Engineer: The target is an acetyltransferase from Bacillales, a ribosomal protein N-acetylase.

Target sequence: MAQIFTDRLLLMKCPLDLAKSIILNRKELEERSPIFIPSDWPSIQLKSILPYYIEMLEKAPRTDNLQIWLIIDAYERKLIGSIRLKCFPNDAKTIDLGYEIIASYRNQGFGYEAVQAVADWLFKSGNAMKITAECEQTNMASIRILEKLGMRRIAKEAPFLKWELR

Starting nanobody: QVQLVESGGGLVQVGGSLRLSCVVSGSFRPDSTMGWYRQAPGKRREMVADILFFGLADYAGSVKGRFTISRDNAKKTSYLQMNNVKPEDTGVYYCRLNGLDDYWGQGTQVTVSS

Modelled complex:
Amino acid sequence: MAQIFTDRLLLMKCPLDLAKSIILNRKELEERSPIFIPSDWPSIQLKSILPYYIEMLEKAPRTDNLQIWLIIDAYERKLIGSIRLKCFPNDAKTIDLGYEIIASYRNQGFGYEAVQAVADWLFKSGNAMKITAECEQTNMASIRILEKLGMRRIAKEAPFLKWELR
Amino acid sequence: QVQLVESGGGLVQVGGSLRLSCVVSGSFRPDSTMGWYRQAPGKRREMVADILFFGLADYAGSVKGRFTISRDNAKKTSYLQMNNVKPEDTGVYYCRLNGLDDYWGQGTQVTVSS
């Protein structure tokens, strides 16, 4: 199983069964799960892509066109967020990255810690030569994290800023 | 000071069963993954099974349905239940503790006789 460890976090790819349970049987998942799954995860945005993620894994389990990585605080035994990675059809070495952290964990360095670890893993493994991201121009927390990662702002397409890391 | 000690290896007949144990001593990160690897003579060490701290397990294709990994977090122990063993299961079995740091046991020999 693919795993990334940081000082405070375990990052792992979202398994098919977990993705299905989030959509189809969340109450049962919460009762069985050895980790706490907070009520404000997943975001509406992530939830909207889960059906496609499930279909992709069932039809083409070896593909990495879309990856969802769980962010876990193992000491508190709690899921605190996720990272989405997406390939572009015409450039498999450019990876678009999105992330979310639950409200109670924001502004404590967890977002930077998680995204830095995944970005490093992508470059070290040779799976990416370039990482892109976007954030809303008013999202100062995301702007600060992307700048701290060393990402360069490459465009503004209101209301979004576009970013790149090589 | 993390140390891993395997036990339970030995001689087993084809079709038989064997249970390996790995006890971990010392302080280690609670999100660490416990695993079993094996190495046959003249071959590379290969993954057999691993199990996450919350019980999710993964297996090499060659052992699926025959081997079961489990862990007891209170005892800091992992187990490999080997059923319906085959001659190709012969080798040295190593336990692994993988997390922020990576630790290996010294190995225990399993020999499958016909």

Analyst: All structures and outcomes here come from computed predictions, not from measurements of binding.

Engineer: Numbering each chain sequentially, the first step is F53Y in the binder's CDR2. How does it fare?

Analyst: It scores far below the starting design, which remains the template, our running best. F53 rests against target L10 and I35, whereas the tyrosine variant cannot be placed confidently. A hydroxyl may be hard to accommodate on that greasy patch in this background.

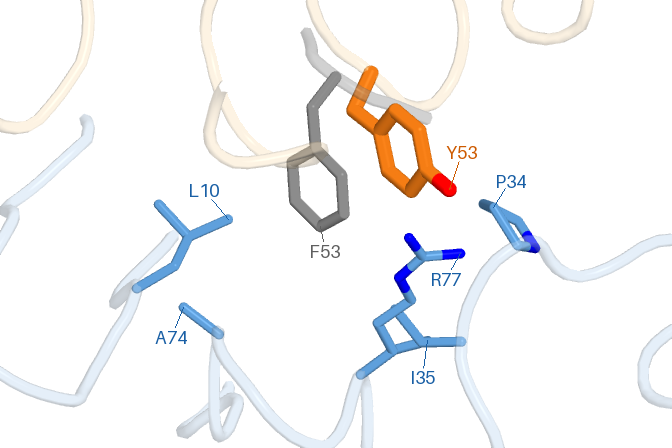
F53Y, with the old side chain gray, the new one orange, and target L10, P34, I35, A74 and R77 blue. Throughout, dashed lines are the polar contacts of just the one model drawn; the text goes by what most predictions agree on, which may be fewer bonds.

Engineer: What about D31N/F53Y/N98H?

Analyst: That outperforms the template in silico and takes its place. Y53 hydrogen-bonds to the backbone of target A74 and lies against A74 and R77. In CDR3, H98 meets target F5, which N98 only grazed. In CDR1, N31 keeps target A74 but gives up F5 and L10, while binder R29 gains a salt bridge to target D7. Since F53Y alone does badly, its effect appears to depend on one or both companions.

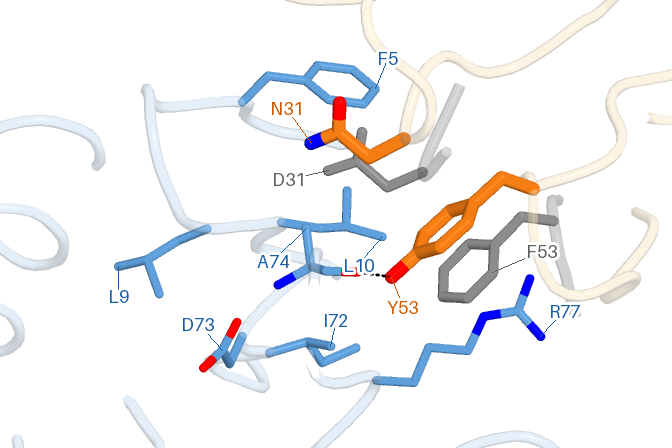
F53Y and D31N beside target F5, L10, A74 and R77.

Engineer: From that template, what does H98E do?

Analyst: It scores far lower. Histidine's contact with target F5 gives way to a complex too uncertain to describe. A carboxylate is plausibly a poor partner for that nonpolar ring.

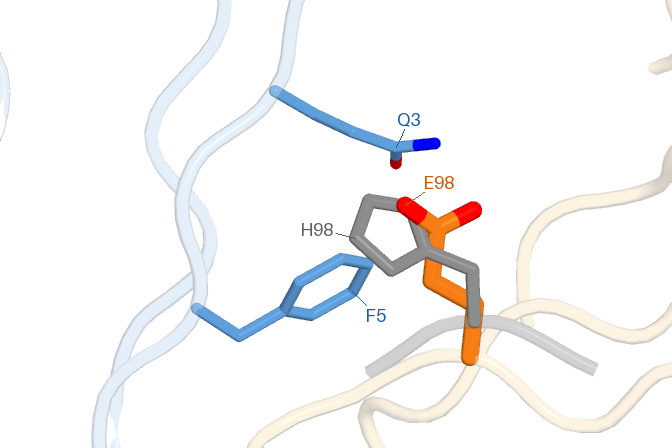
H98E near target Q3 and F5.

Engineer: And D50Y, in CDR2?

Analyst: This replacement underperforms heavily in silico. D50 only skims target M1 and Q3, and with tyrosine no reliable arrangement emerges. The ring may be too bulky there, though such faint contacts explain little.

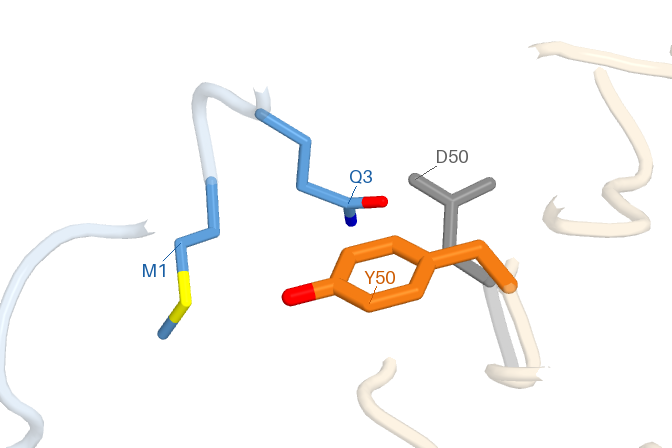
D50Y with target M1 and Q3.

Engineer: How does L52I compare?

Analyst: It scores far below the template. L52 touches target M1, Q3, L10 and M12, while isoleucine keeps only M1 and L10. Binder Y53 also loses target A74 and R77, which binder F54 picks up. Branching closer to the backbone seems to change how CDR2 sits, even with size and hydrophobicity preserved.

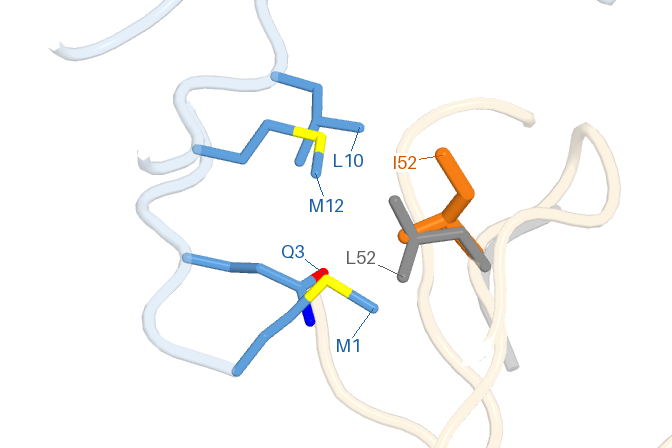
L52I among target M1, Q3, L10 and M12.

Engineer: The next step is Y53F/L56N/G99P.

Analyst: The variant scores far lower, with no dependable placement. It removes the hydroxyl from Y53, which bonds to target A74, and makes polar the leucine lying on target M1 and M12. Proline may also constrain CDR3 where glycine grazed target F5. Any of these could contribute.

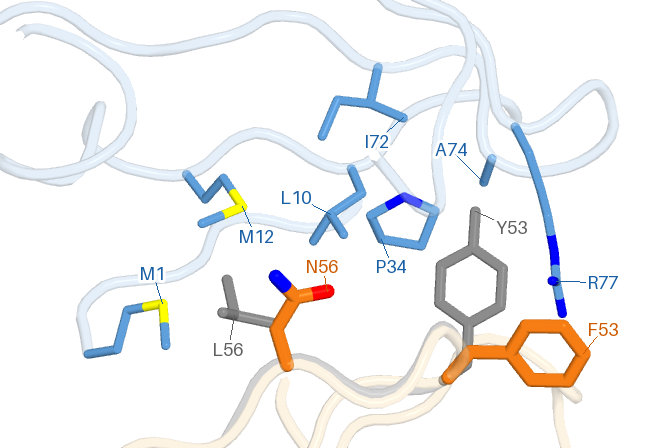
Y53F and L56N laid onto the earlier design's pose, with target M1, M12, A74 and R77.

Engineer: What happens with R29H/S32V/L100N?

Analyst: It underperforms by a wide margin in silico, and its position on the target is unresolved. The template's R29 pairs with target D7, L100 covers target F5 and T6, and S32 has no stable partner. Losing a charge pair and a nonpolar contact together could be costly, but the effects cannot be separated.

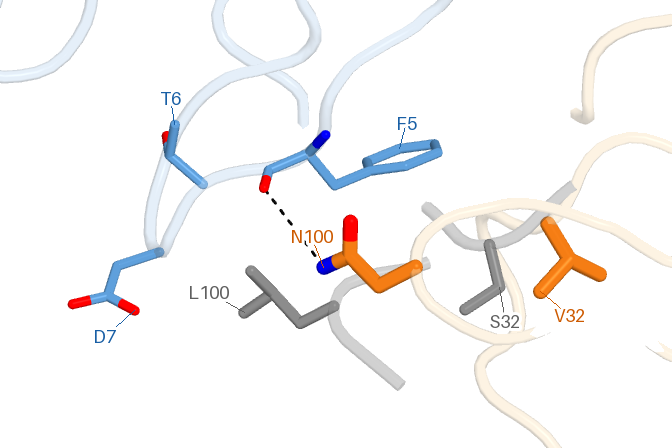
L100N and S32V with target F5, T6 and D7.

Engineer: And T33S/L56Y/D101G?

Analyst: This scores above the template and is carried forward. Y56 lies on target M1 and M12 as leucine did, and its ring may suit those flexible methionines. Binder S33 loses threonine's hydrogen bond to target Q3, while position 101 has no lasting contact either way. Binder N31 gains a bond to target L9's backbone, and both N31 and L52 reach target F5. The binder gives up R29's salt bridge and L100's contact with F5. No single replacement can take the credit.

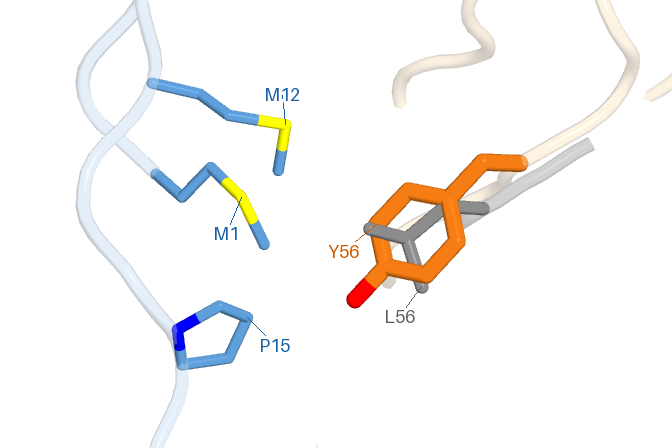
L56Y beside target M1, M12 and P15.

Engineer: What does S32D do to that design?

Analyst: It scores far below it. Serine brushes target F5, and aspartate finds no steady partner. Binder N31 and L52 both lose F5, although L100 regains it and D50 bonds to target Q3. The added charge may disturb packing around the target's ring.

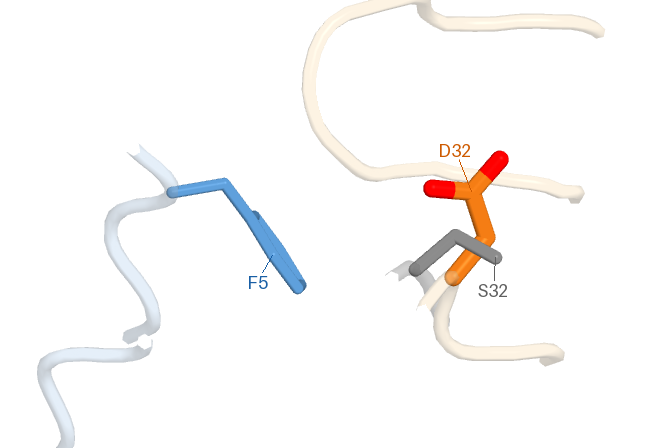
S32D with target F5.

Engineer: How about N31V/Y53W/F54L?

Analyst: In silico it greatly underperforms, yielding no trustworthy complex. Valine lacks the amide of N31, which bonds to target L9. Tryptophan enlarges the ring beside target R77, and leucine replaces a ring spanning target L10, P34, I35 and R77. Both hydrogen bonding and shape may suffer.

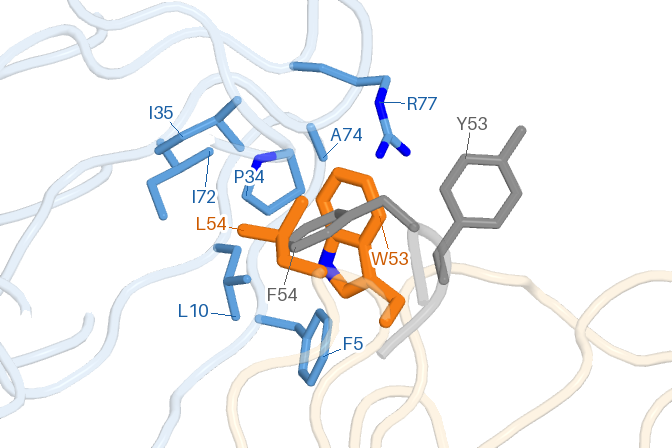
F54L and Y53W with target L10, P34, I35, A74 and R77.

Engineer: And the binder replacement S33G?

Analyst: It scores far below the template and cannot be positioned reliably. Serine's light touch on target Q3 and F5 does not explain so large a drop. Glycine might loosen the end of CDR1.

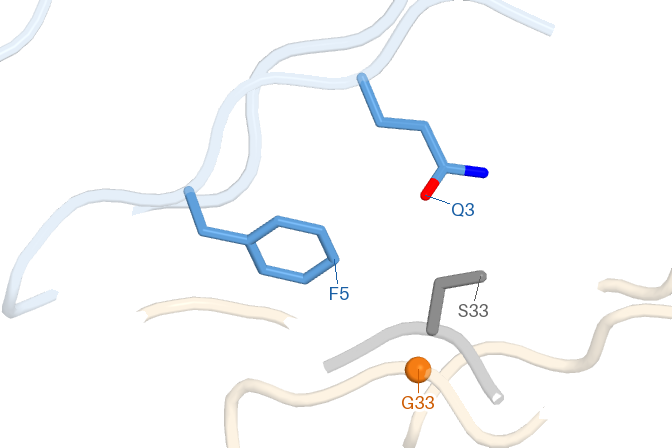
Binder S33G near target Q3 and F5.

Engineer: What comes of N31D/Y56F/H98L?

Analyst: The combination scores far lower, leaving the binding geometry uncertain. Aspartate cannot donate a side-chain hydrogen bond as N31 may do to target L9. The ring on target M1 and M12 also loses its hydroxyl, and leucine replaces histidine against target F5, so the cause is not isolated.

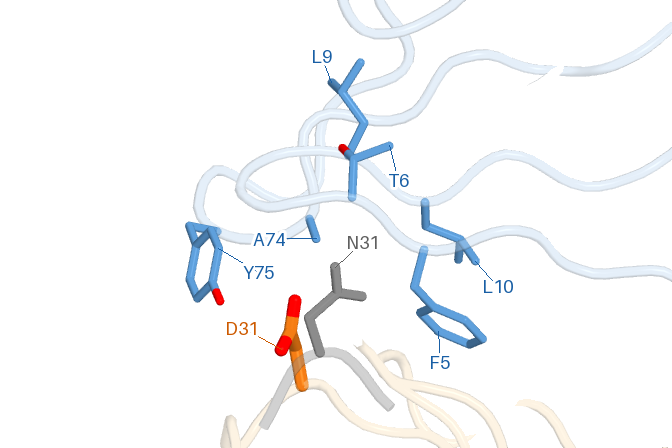
N31D laid onto the earlier design's pose, with target F5, L9, A74 and Y75.

Engineer: Next comes L52S/D58N/H98Y.

Analyst: It underperforms severely in silico, without a convincing docked arrangement. Serine is probably too small and polar to stand in for L52 on target F5 and L10. The step also removes the charge from D58, which bonds to target M1's backbone, and enlarges the ring facing F5.

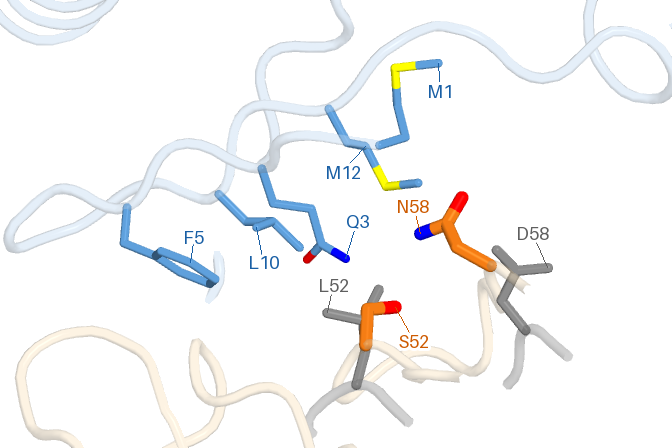
L52S and D58N with target M1, Q3, F5, L10 and M12.

Engineer: Where does D50T/L52M/H98V land?

Analyst: It scores below the template, though not drastically. M52 keeps target F5 and L10 and adds Q3, V98 still meets F5, and T50 loses a faint touch on Q3. Retaining nonpolar packing may limit the damage, but the contacts do not clearly explain the decline.

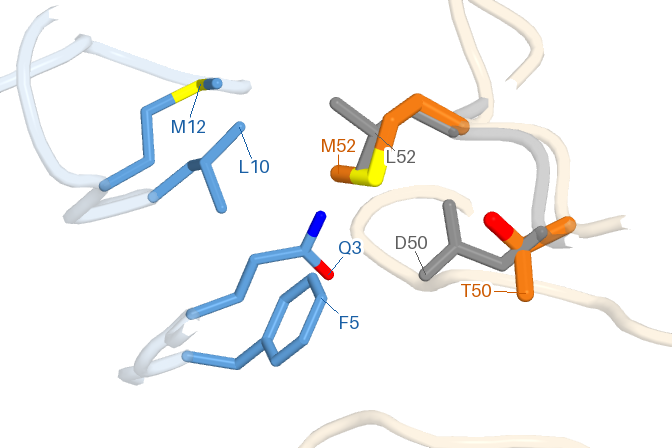
L52M and D50T with target Q3, F5, L10 and M12.

Engineer: And S33R/D50Q/F54S?

Analyst: That scores far lower, and the binder sits differently. Its R33 bonds to the backbone of target S33 and P34, Q50 meets target F36, and S54 bonds to target E76. Previously, positions 33 and 50 lay near target Q3, and F54 covered target L10, P34 and I35. Removing that ring while adding long polar side chains may disfavor the original fit.

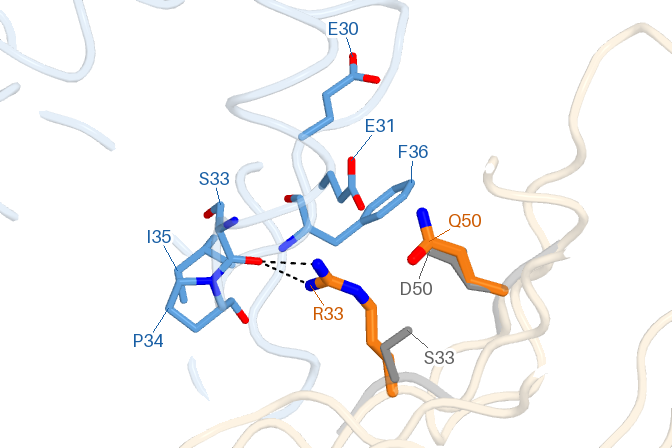
S33R and D50Q, with the old binder laid onto the new pose, beside target S33, P34 and F36.

Engineer: What about D50N/D58Q/L100M?

Analyst: It falls far below the template in silico, with no credible placement. Two binder carboxylates become amides, one near target Q3 and one bonded to target M1's backbone, and methionine replaces leucine at target T6. The charges may matter, but this step does not test them alone.

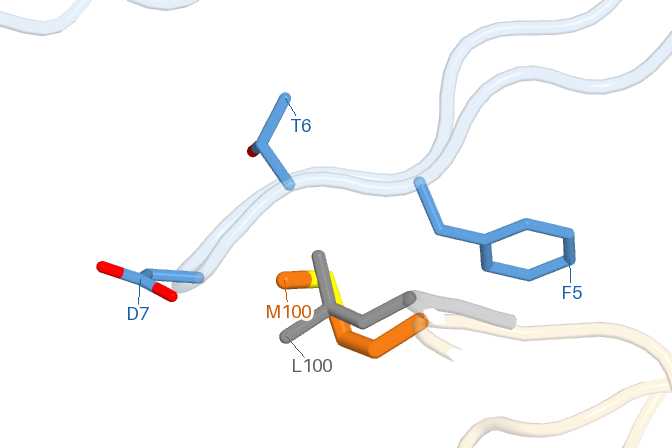
L100M near target F5, T6 and D7.

Engineer: How does R29P fare?

Analyst: It outperforms the template in silico and succeeds it. By now R29 only grazes target D7 and Y75, and proline likewise just brushes Y75. The gains lie elsewhere: binder P30 meets target Y75, L52 reaches target Q3, and Y56 reaches target P15. Consecutive prolines may hold CDR1 in a favorable shape.

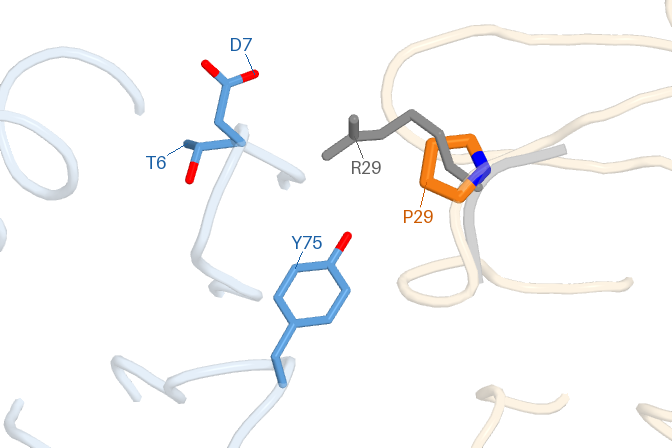
R29P with target T6, D7 and Y75.

Engineer: And N31P/Y53F/L100R on that template?

Analyst: It scores about level, so the template stays. P31 loses the bond to target L9 but adds contact with Y75. F53 loses the bond to target A74 and contact with R77, resting on F5 and A74. R100 keeps target T6, adds F5 and forms a salt bridge with D7, which may offset the lost hydrogen bonds.

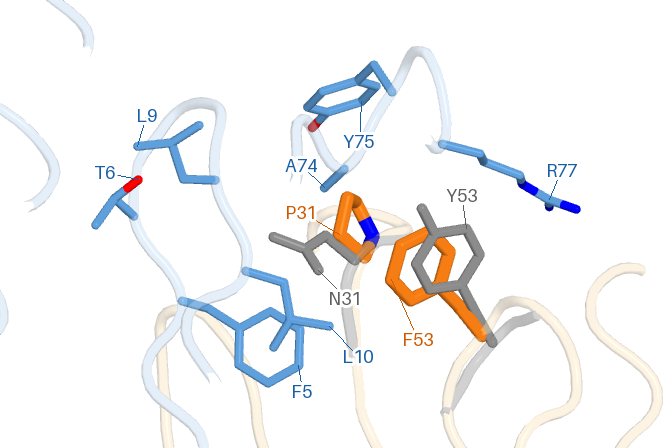
N31P and Y53F with target F5, L9, A74, Y75 and R77.

Engineer: Which design comes out best overall?

Analyst: The one carrying R29P/D31N/T33S/F53Y/L56Y/N98H/D101G. It scores far above the start, and its predicted interface is confident.

Final sequence: QVQLVESGGGLVQVGGSLRLSCVVSGSFPPNSSMGWYRQAPGKRREMVADILYFGYADYAGSVKGRFTISRDNAKKTSYLQMNNVKPEDTGVYYCRLHGLGDYWGQGTQVTVSS

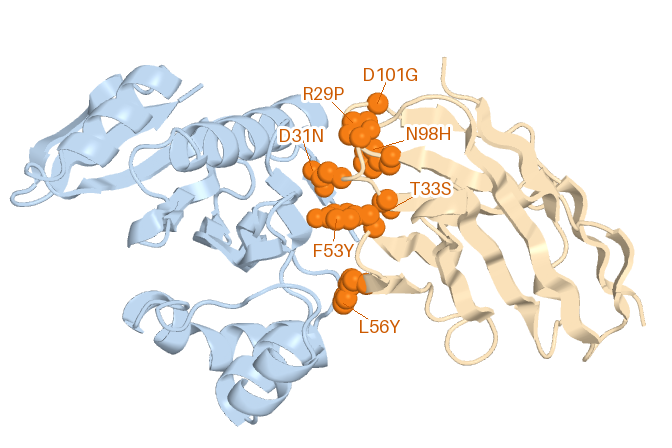
The final complex, with the target pale blue, the binder pale orange, and side chains that differ from the start as orange spheres.

Engineer: So what does this target want from a binder?

Analyst: The predictions favor a hydrophobic, aromatic CDR2: leucine at 52 against target F5, L10 and M12, phenylalanine at 54 over target L10, P34 and I35, and tyrosine at 56 on target M12 and P15. Position 53 suits a ring beside target A74, though the value of its hydroxyl depends on the surrounding sequence. In CDR3, H98 covers target F5 and L100 meets T6, while in CDR1, proline is favored at 29, next to P30 on target Y75.

Compact polar residues complete the modelled interface, with binder N31 and D58 bonding to the backbones of target L9 and M1, and binder S33 to target Q3. Many of these preferences rest on combined replacements, and N31's bond can be given up when other contacts change with it.

The clearest things to avoid, each tested alone, are an acid at 32 or 98, glycine at 33, tyrosine at 50 and isoleucine at 52.